# Fitting a nanobody to the helices of a Nif11 domain

How can a binder cover exposed nonpolar side chains while accommodating the charged ones beside them? This is the problem posed by a Nif11 domain-containing protein from Bacillota, whose helical site mixes leucine, isoleucine and phenylalanine with lysine and aspartate.

The target sequence is: MDIKKSIEELVDKIKNDKELRDNFTKDPVATVEKLLGVDLPEEQINQIVDAIKAKISLDKISSFFQK

The starting binder, a 123-residue nanobody (VHH), is: QVQLVESGGGLVQAGGSLRLSCAASGATSSILVMTWFRQAPGKEREFVAAVTLIVGITTYLPSVKGRFTISRDNAKNTVYLQMSSLKPEDTAVYYCGGGKGSLNRNRGVIDYWGQGTQVTVSS

Predicted starting complex, target first:
Amino acid sequence: MDIKKSIEELVDKIKNDKELRDNFTKDPVATVEKLLGVDLPEEQINQIVDAIKAKISLDKISSFFQK
Amino acid sequence: QVQLVESGGGLVQAGGSLRLSCAASGATSSILVMTWFRQAPGKEREFVAAVTLIVGITTYLPSVKGRFTISRDNAKNTVYLQMSSLKPEDTAVYYCGGGKGSLNRNRGVIDYWGQGTQVTVSS
Repeated sequence: MDIKKSIEELVDKIKNDKELRDNFTKDPVATVEKLLGVDLPEEQINQIVDAIKAKISLDKISSFFQK
Repeated sequence: QVQLVESGGGLVQAGGSLRLSCAASGATSSILVMTWFRQAPGKEREFVAAVTLIVGITTYLPSVKGRFTISRDNAKNTVYLQMSSLKPEDTAVYYCGGGKGSLNRNRGVIDYWGQGTQVTVSS
């Protein structure tokens, strides 16, 4: 299992679904728990949330300069 | 409060290599993305490379892809830019930037900036 690929896939799902984008903004922990469908400690969910935020931020930087 | 300090710049001949370092200190646990930007005289600041700190996802300016490598050493709170096959066009002040991953669209993606380090590539 490639953690980088997994984060990229989660980011894609969130960016391409209006309801998921809104839910992630309001309650990122709950959104990630729903998307994963597994019962993980909150600390691990928080790390996944932060990794998603980082990738979204990286995509904004990249999009600005690659358009 | 976070401080970023770049080092490793200098004068190098075309085709040469340099490694830039960006050391972070202070409340560094809040930083989720580290970046390199550069600015040549008379030009706007240009994105060069970025890395996400938790999982290590990277992206590069197309013109440097394959020549530059961004990497991290989380134990030292330091990010590197290994530059190879340098060209005179790479001459610039290189800036390290750090971002907290804010979802707020009214804020820039880079929350902290270093002072910059000069890279000069002679032909």

All structures and binding outcomes here are computed predictions, not assay results. Numbering is sequential along each chain and follows no antibody scheme. Each variant is made from the working design, meaning the best one so far.

## CDR1 and CDR3 along the target helix

Benchmarked against the starting design, the G101L variant ranks far lower for predicted binding. Gly101 in CDR3 only grazes target Lys53 and Ser57, and with leucine there the binder has no reliable pose. The loop may need glycine's small size or backbone freedom.

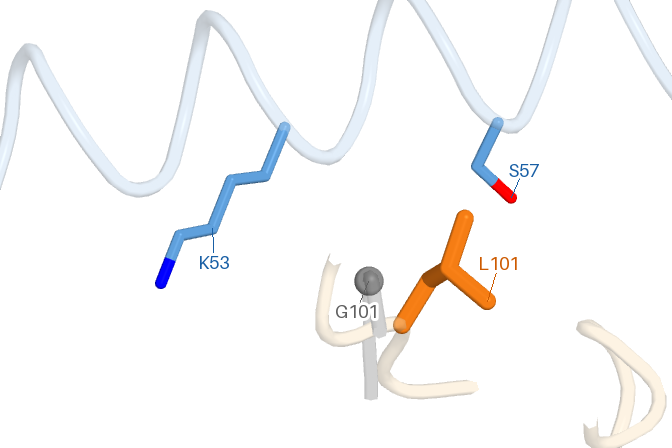
G101L is shown near target Lys53 and Ser57, with the old side chain gray, the new one orange and target residues blue. Each close-up shows one of several predicted models, with close polar atoms joined by dashes; the discussion ignores those that don't recur across predictions.

In this binder, L32Y sharply reduces predicted binding. Leu32 in CDR1 rests against target Asp50 and Ala54, whereas the tyrosine variant cannot be placed with confidence. A rigid aromatic ring may be too large this close to the helix.

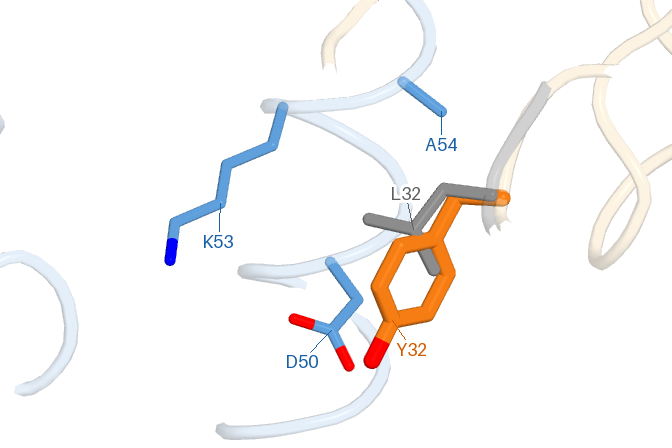
L32Y is overlaid on the earlier pose, beside target Asp50, Lys53 and Ala54.

For binding to the target, V109W is predicted to be beneficial. Val109 in CDR3 contacts target Lys60 and Ile61, and tryptophan keeps both while reaching Phe64. Its broad ring probably covers more nonpolar surface, including the lysine's hydrocarbon stem. This variant becomes the working design.

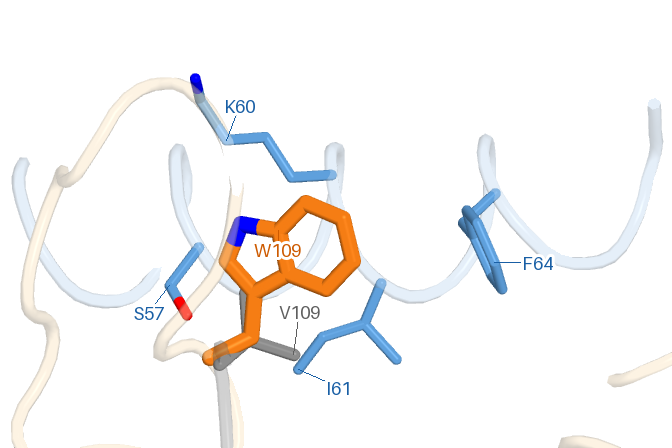
V109W is shown with target Ser57, Lys60, Ile61 and Phe64.

Next comes L32Y+V33I, which is modelled as a far looser binder than the working design. Both original CDR1 residues touch target Ala54, and enlarging them leaves no dependable pose. Since L32Y was already damaging alone, this says little about isoleucine at position 33.

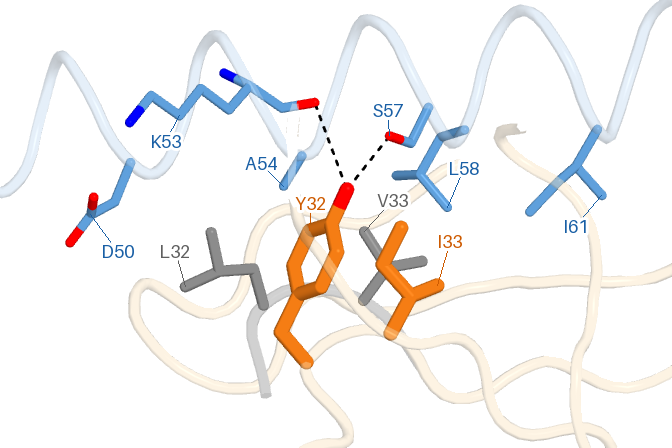
L32Y+V33I is shown along the target helix, including Asp50, Ala54 and Leu58.

## CDR2 and CDR3 across the helical face

A50S+L103Y, compared with the working design, is predicted to enhance affinity. Ser50 in CDR2 keeps alanine's contact with target Leu58. In CDR3, Leu103 lay against target Phe24, Lys53 and Ile56, but Tyr103 finds no lasting partner. Meanwhile, binder Val33 moves from target Ala54 to Leu58, binder Leu61 gains target Gln66, and binder Trp109 gains target Ser57.

The benefit may therefore come from a resettling of the interface, though neither mutation can be credited alone. Both are carried forward with V109W.

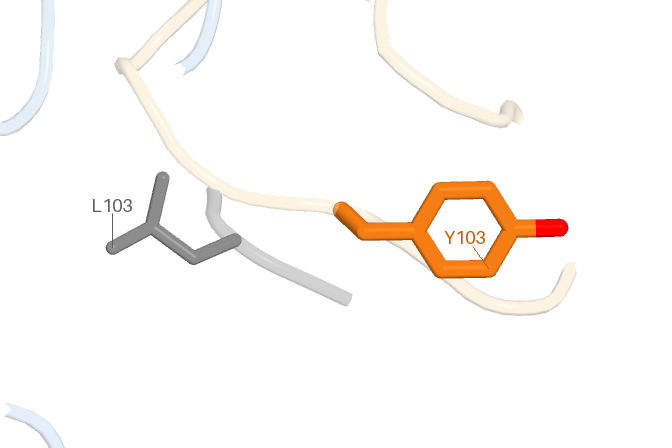
L103Y is shown with the old binder laid onto the new pose and no target residue close enough to draw.

Against this working design, I57R+I110R ranks far lower for computed binding. Ile57 in CDR2 meets target Lys4, Ile7 and Lys55, while Ile110 in CDR3 meets target Ile61. With the arginines, no convincing complex emerges. Positive charge near the lysines and lost nonpolar packing are both plausible causes.

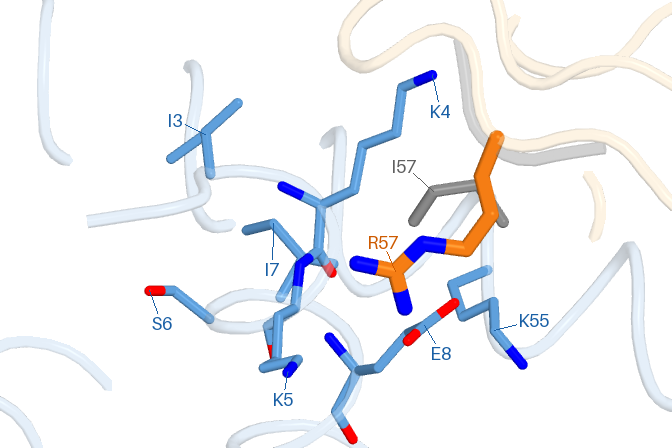
I57R is overlaid on the earlier pose, near target Lys4, Ile7 and Lys55.

In this binder, I57G greatly weakens predicted binding. Glycine gives up the isoleucine's packing and only brushes target Lys4 and Leu58, and binder Val55 loses target Ile7. Because no charge is added, this suggests that the isoleucine's bulk matters in itself, perhaps also by steadying the loop.

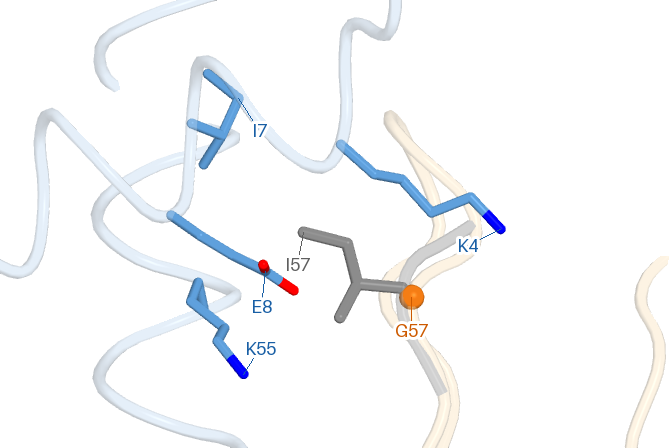
I57G is shown with target Lys4, Ile7, Glu8 and Lys55.

For binding, V55D is predicted to be very harmful. Val55 in CDR2 sits against target Ile7, but aspartate hardly reaches it or Ala51, and binder Ile57 loses target Ile7 too. A carboxylate is costly to remove from water, which probably makes it a poor partner for this patch.

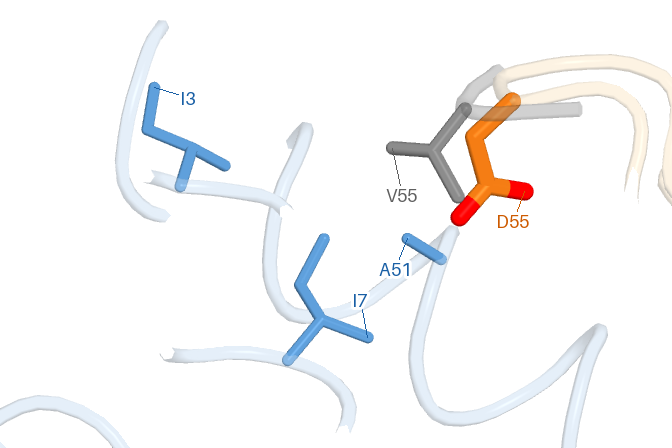
V55D is shown with target Ile3, Ile7 and Ala51.

The next variant, T52D+W109Y, is expected to bind far more loosely than the working design. Thr52 in CDR2 touches target Ala54 and Leu58; aspartate keeps only Ala54, and binder Val33 also slips from target Leu58 to Ala54. Binder Tyr109 retains tryptophan's contacts with target Ser57, Lys60 and Ile61. Suspicion falls on the aspartate, although the smaller ring could contribute.

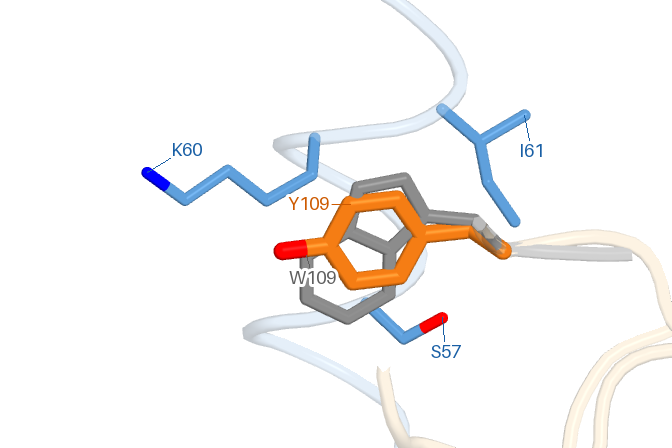
W109Y is shown with target Ser57, Lys60 and Ile61.

## The center of the site and its rim

T35G+G101P, compared with the working design, is predicted to reduce affinity severely. Binder Thr35 contacts target Ile61 and binder Gly101 skims the helix, but the variant has no trustworthy pose. Removing a packing side chain or stiffening CDR3 could each be responsible.

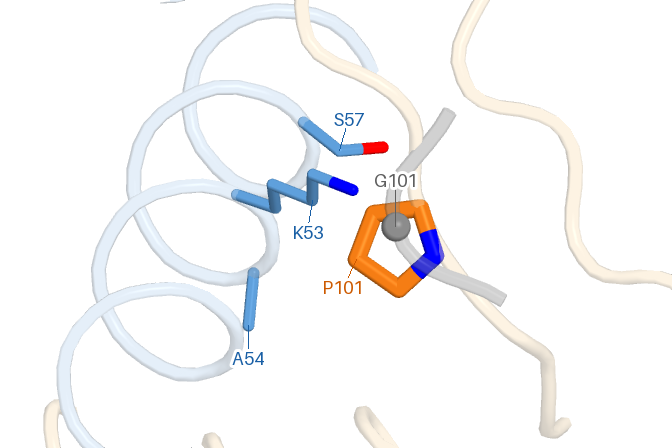
G101P is shown with target Lys53, Ala54 and Ser57.

Benchmarked against the working design, I54H ranks lower for predicted binding, a clear loss but milder than the preceding ones. Ile54 in CDR2 lies on target Asp50 and Ala51. Histidine makes only glancing contact with Asp50, and binder Val55 loses target Ile7. Aliphatic packing seems to serve better than a polar ring here, even beside an acid.

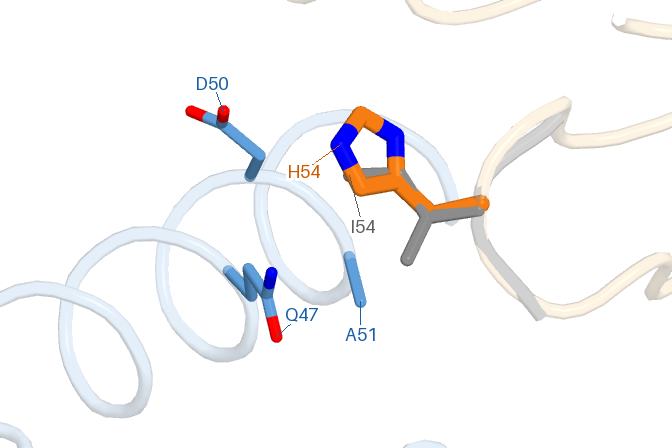
I54H is shown with target Gln47, Asp50 and Ala51.

In this binder, V55K+W109D strongly reduces modelled binding. Charges replace the side chains covering target Ile7 and Ile61, and the binder's placement becomes uncertain. Aspartate might seem a natural partner for target Lys60, but any attraction apparently fails to offset the pair's costs.

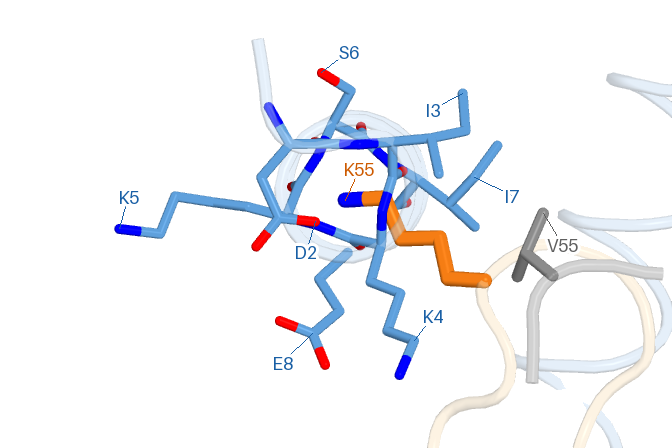
V55K is overlaid on the earlier pose, near target Ile3, Lys4 and Ile7.

For binding, L32P+V55Q is computed to be very harmful. Binder Pro32 loses leucine's hold on target Asp50 and Ala54, and binder Gln55 meets target Ala51 instead of Ile7. Binder Ile54 loses its packing, and framework Phe37 leaves target Ile61. New contacts, including a backbone hydrogen bond from binder Gly101 to target Ser57, evidently do not compensate.

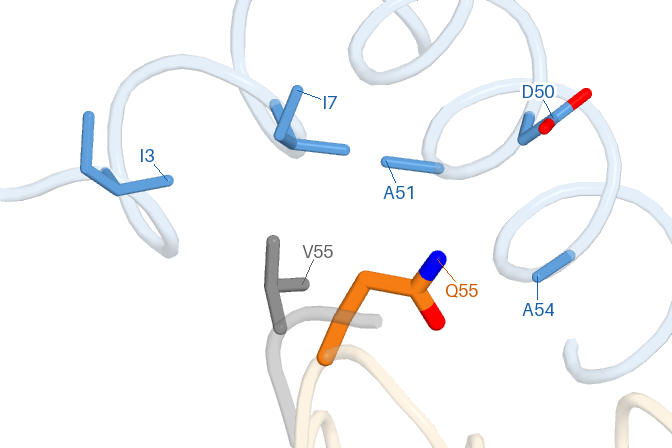
V55Q is shown with nearby target residues, including Ile7, Ala51 and Ala54.

## Around target Leu58 and Ile61

With L32Y+T59Q, the nanobody is predicted to be a much looser binder than the working design. Thr59 in CDR2 normally touches target Leu58, but this variant yields no credible pose. That matches the other L32Y variants, so the effect of glutamine remains unknown.

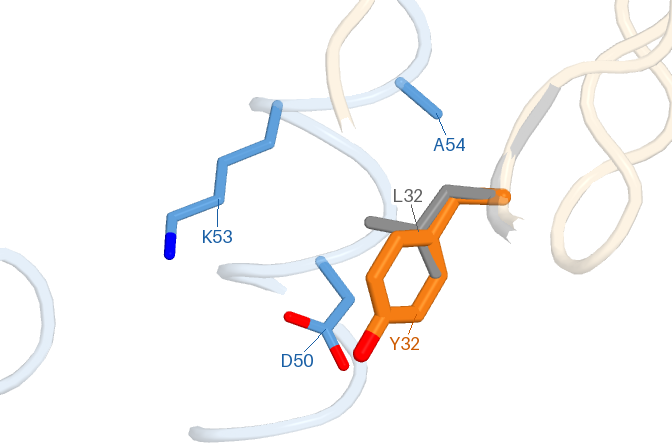
L32Y is superimposed on the earlier pose, with target Asp50, Lys53 and Ala54.

W109E, compared with the working design, is predicted to cut affinity sharply. The ring that spanned target Ser57, Lys60 and Ile61 is gone, and no well-defined complex remains. This single mutation suggests that nonpolar coverage matters more here than a charge complementary to the lysine.

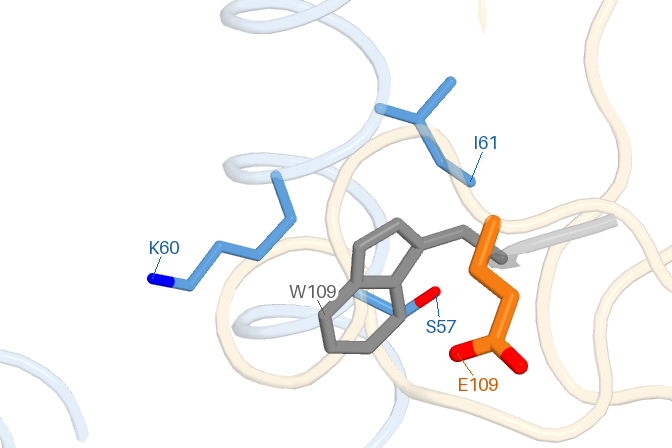
W109E is overlaid on the earlier pose, beside target Ser57, Lys60 and Ile61.

Set against the working design, L32P+T59S ranks far lower for predicted binding. Binder Ser59 keeps threonine's contact with target Leu58, but binder Pro32 only skims target Ala54. Despite some gains elsewhere, binder Thr35 and Phe37 lose target Ile61, and binder Val55 loses target Ile7. Both L32P variants disturb distant packing, which implicates proline without isolating it.

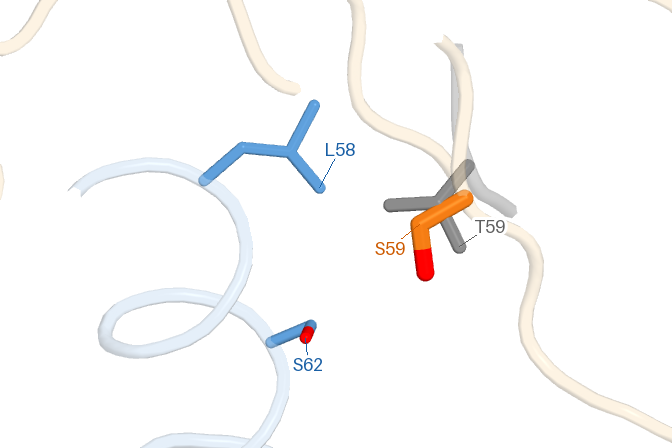
T59S is shown with target Leu58 and Ser62.

In this binder, G56D+W109Q greatly reduces expected binding. Gly56 in CDR2 lightly touches target Lys4, yet a variant offering it an acid cannot be placed reliably. Aspartate may strain the loop, glutamine may poorly replace tryptophan's packing, or both.

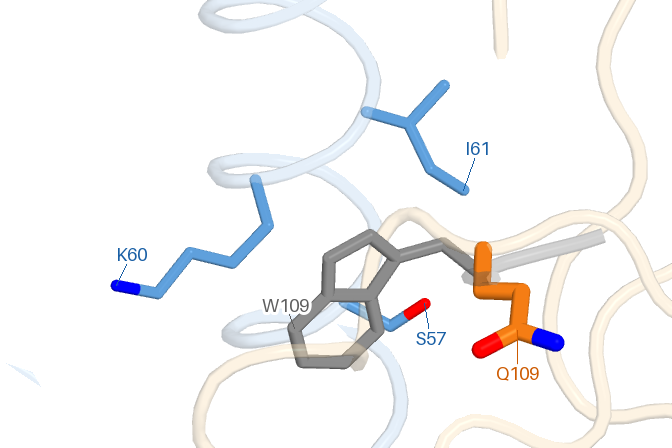
W109Q is overlaid on the earlier pose, beside target Ser57, Lys60 and Ile61.

For binding to the target, T35E+S50T is predicted to be highly detrimental. Binder Thr35 and Ser50 sit against target Ile61 and Leu58 respectively, and replacing them leaves the pose unresolved. Burying glutamate against a nonpolar surface is a likely cost, though threonine's extra methyl group may also crowd the interface.

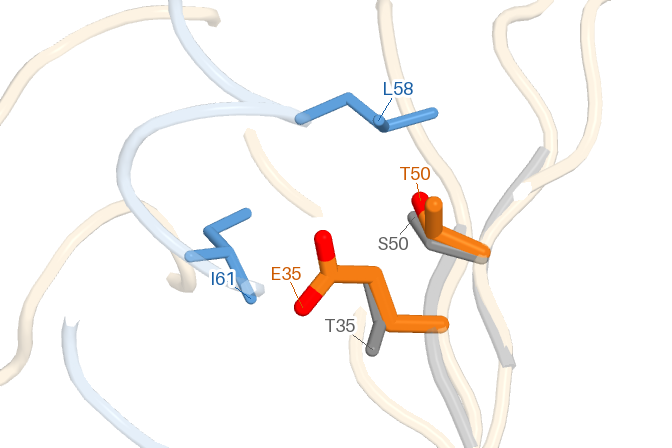
T35E+S50T is overlaid on the earlier pose, near target Leu58 and Ile61.

## The whole interface

The best design is A50S+L103Y+V109W, which ranks far above the start for predicted binding and has a confidently modelled interface.

Its sequence is: QVQLVESGGGLVQAGGSLRLSCAASGATSSILVMTWFRQAPGKEREFVASVTLIVGITTYLPSVKGRFTISRDNAKNTVYLQMSSLKPEDTAVYYCGGGKGSYNRNRGWIDYWGQGTQVTVSS

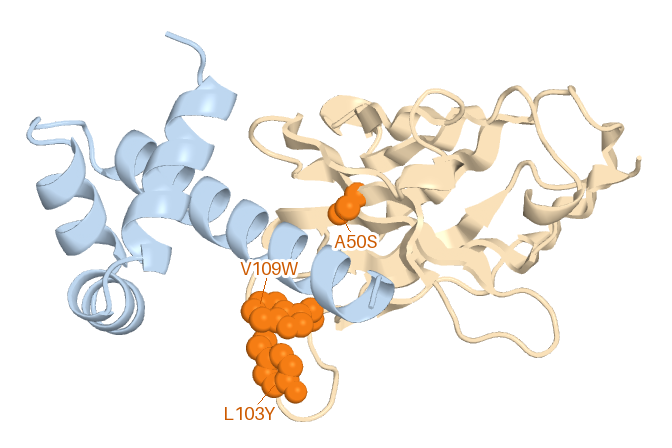
The final complex shows the target in pale blue, the binder in pale orange and the side chains that differ from the start as orange spheres.

The predictions favor a largely nonpolar binding face. Binder Thr35, Phe37, Phe47, Trp109 and Ile110 surround target Ile61, and the two framework phenylalanines, never mutated here, also cover target Phe65. Tryptophan at binder position 109 is the only improvement isolated by a single mutation, although its contact with target Phe64 does not persist in the final model.

Around target Leu58, the favored design uses compact, uncharged side chains: Val33, Ser50, Thr52 and Thr59. Its Ser50 is supported only in combination with Tyr103, which makes no stable target contact. Toward target Asp50, Ala51, Ala54 and Ile7, the predictions favor the aliphatic binder residues Leu32, Ile54, Val55 and Ile57, and they favor keeping glycine at binder position 101.

They argue against tyrosine and probably proline at binder position 32, against stripping the side chain from position 57, and against placing charges at the packing positions tested. Despite its lysines, this site is predicted to reward close-fitting nonpolar contact.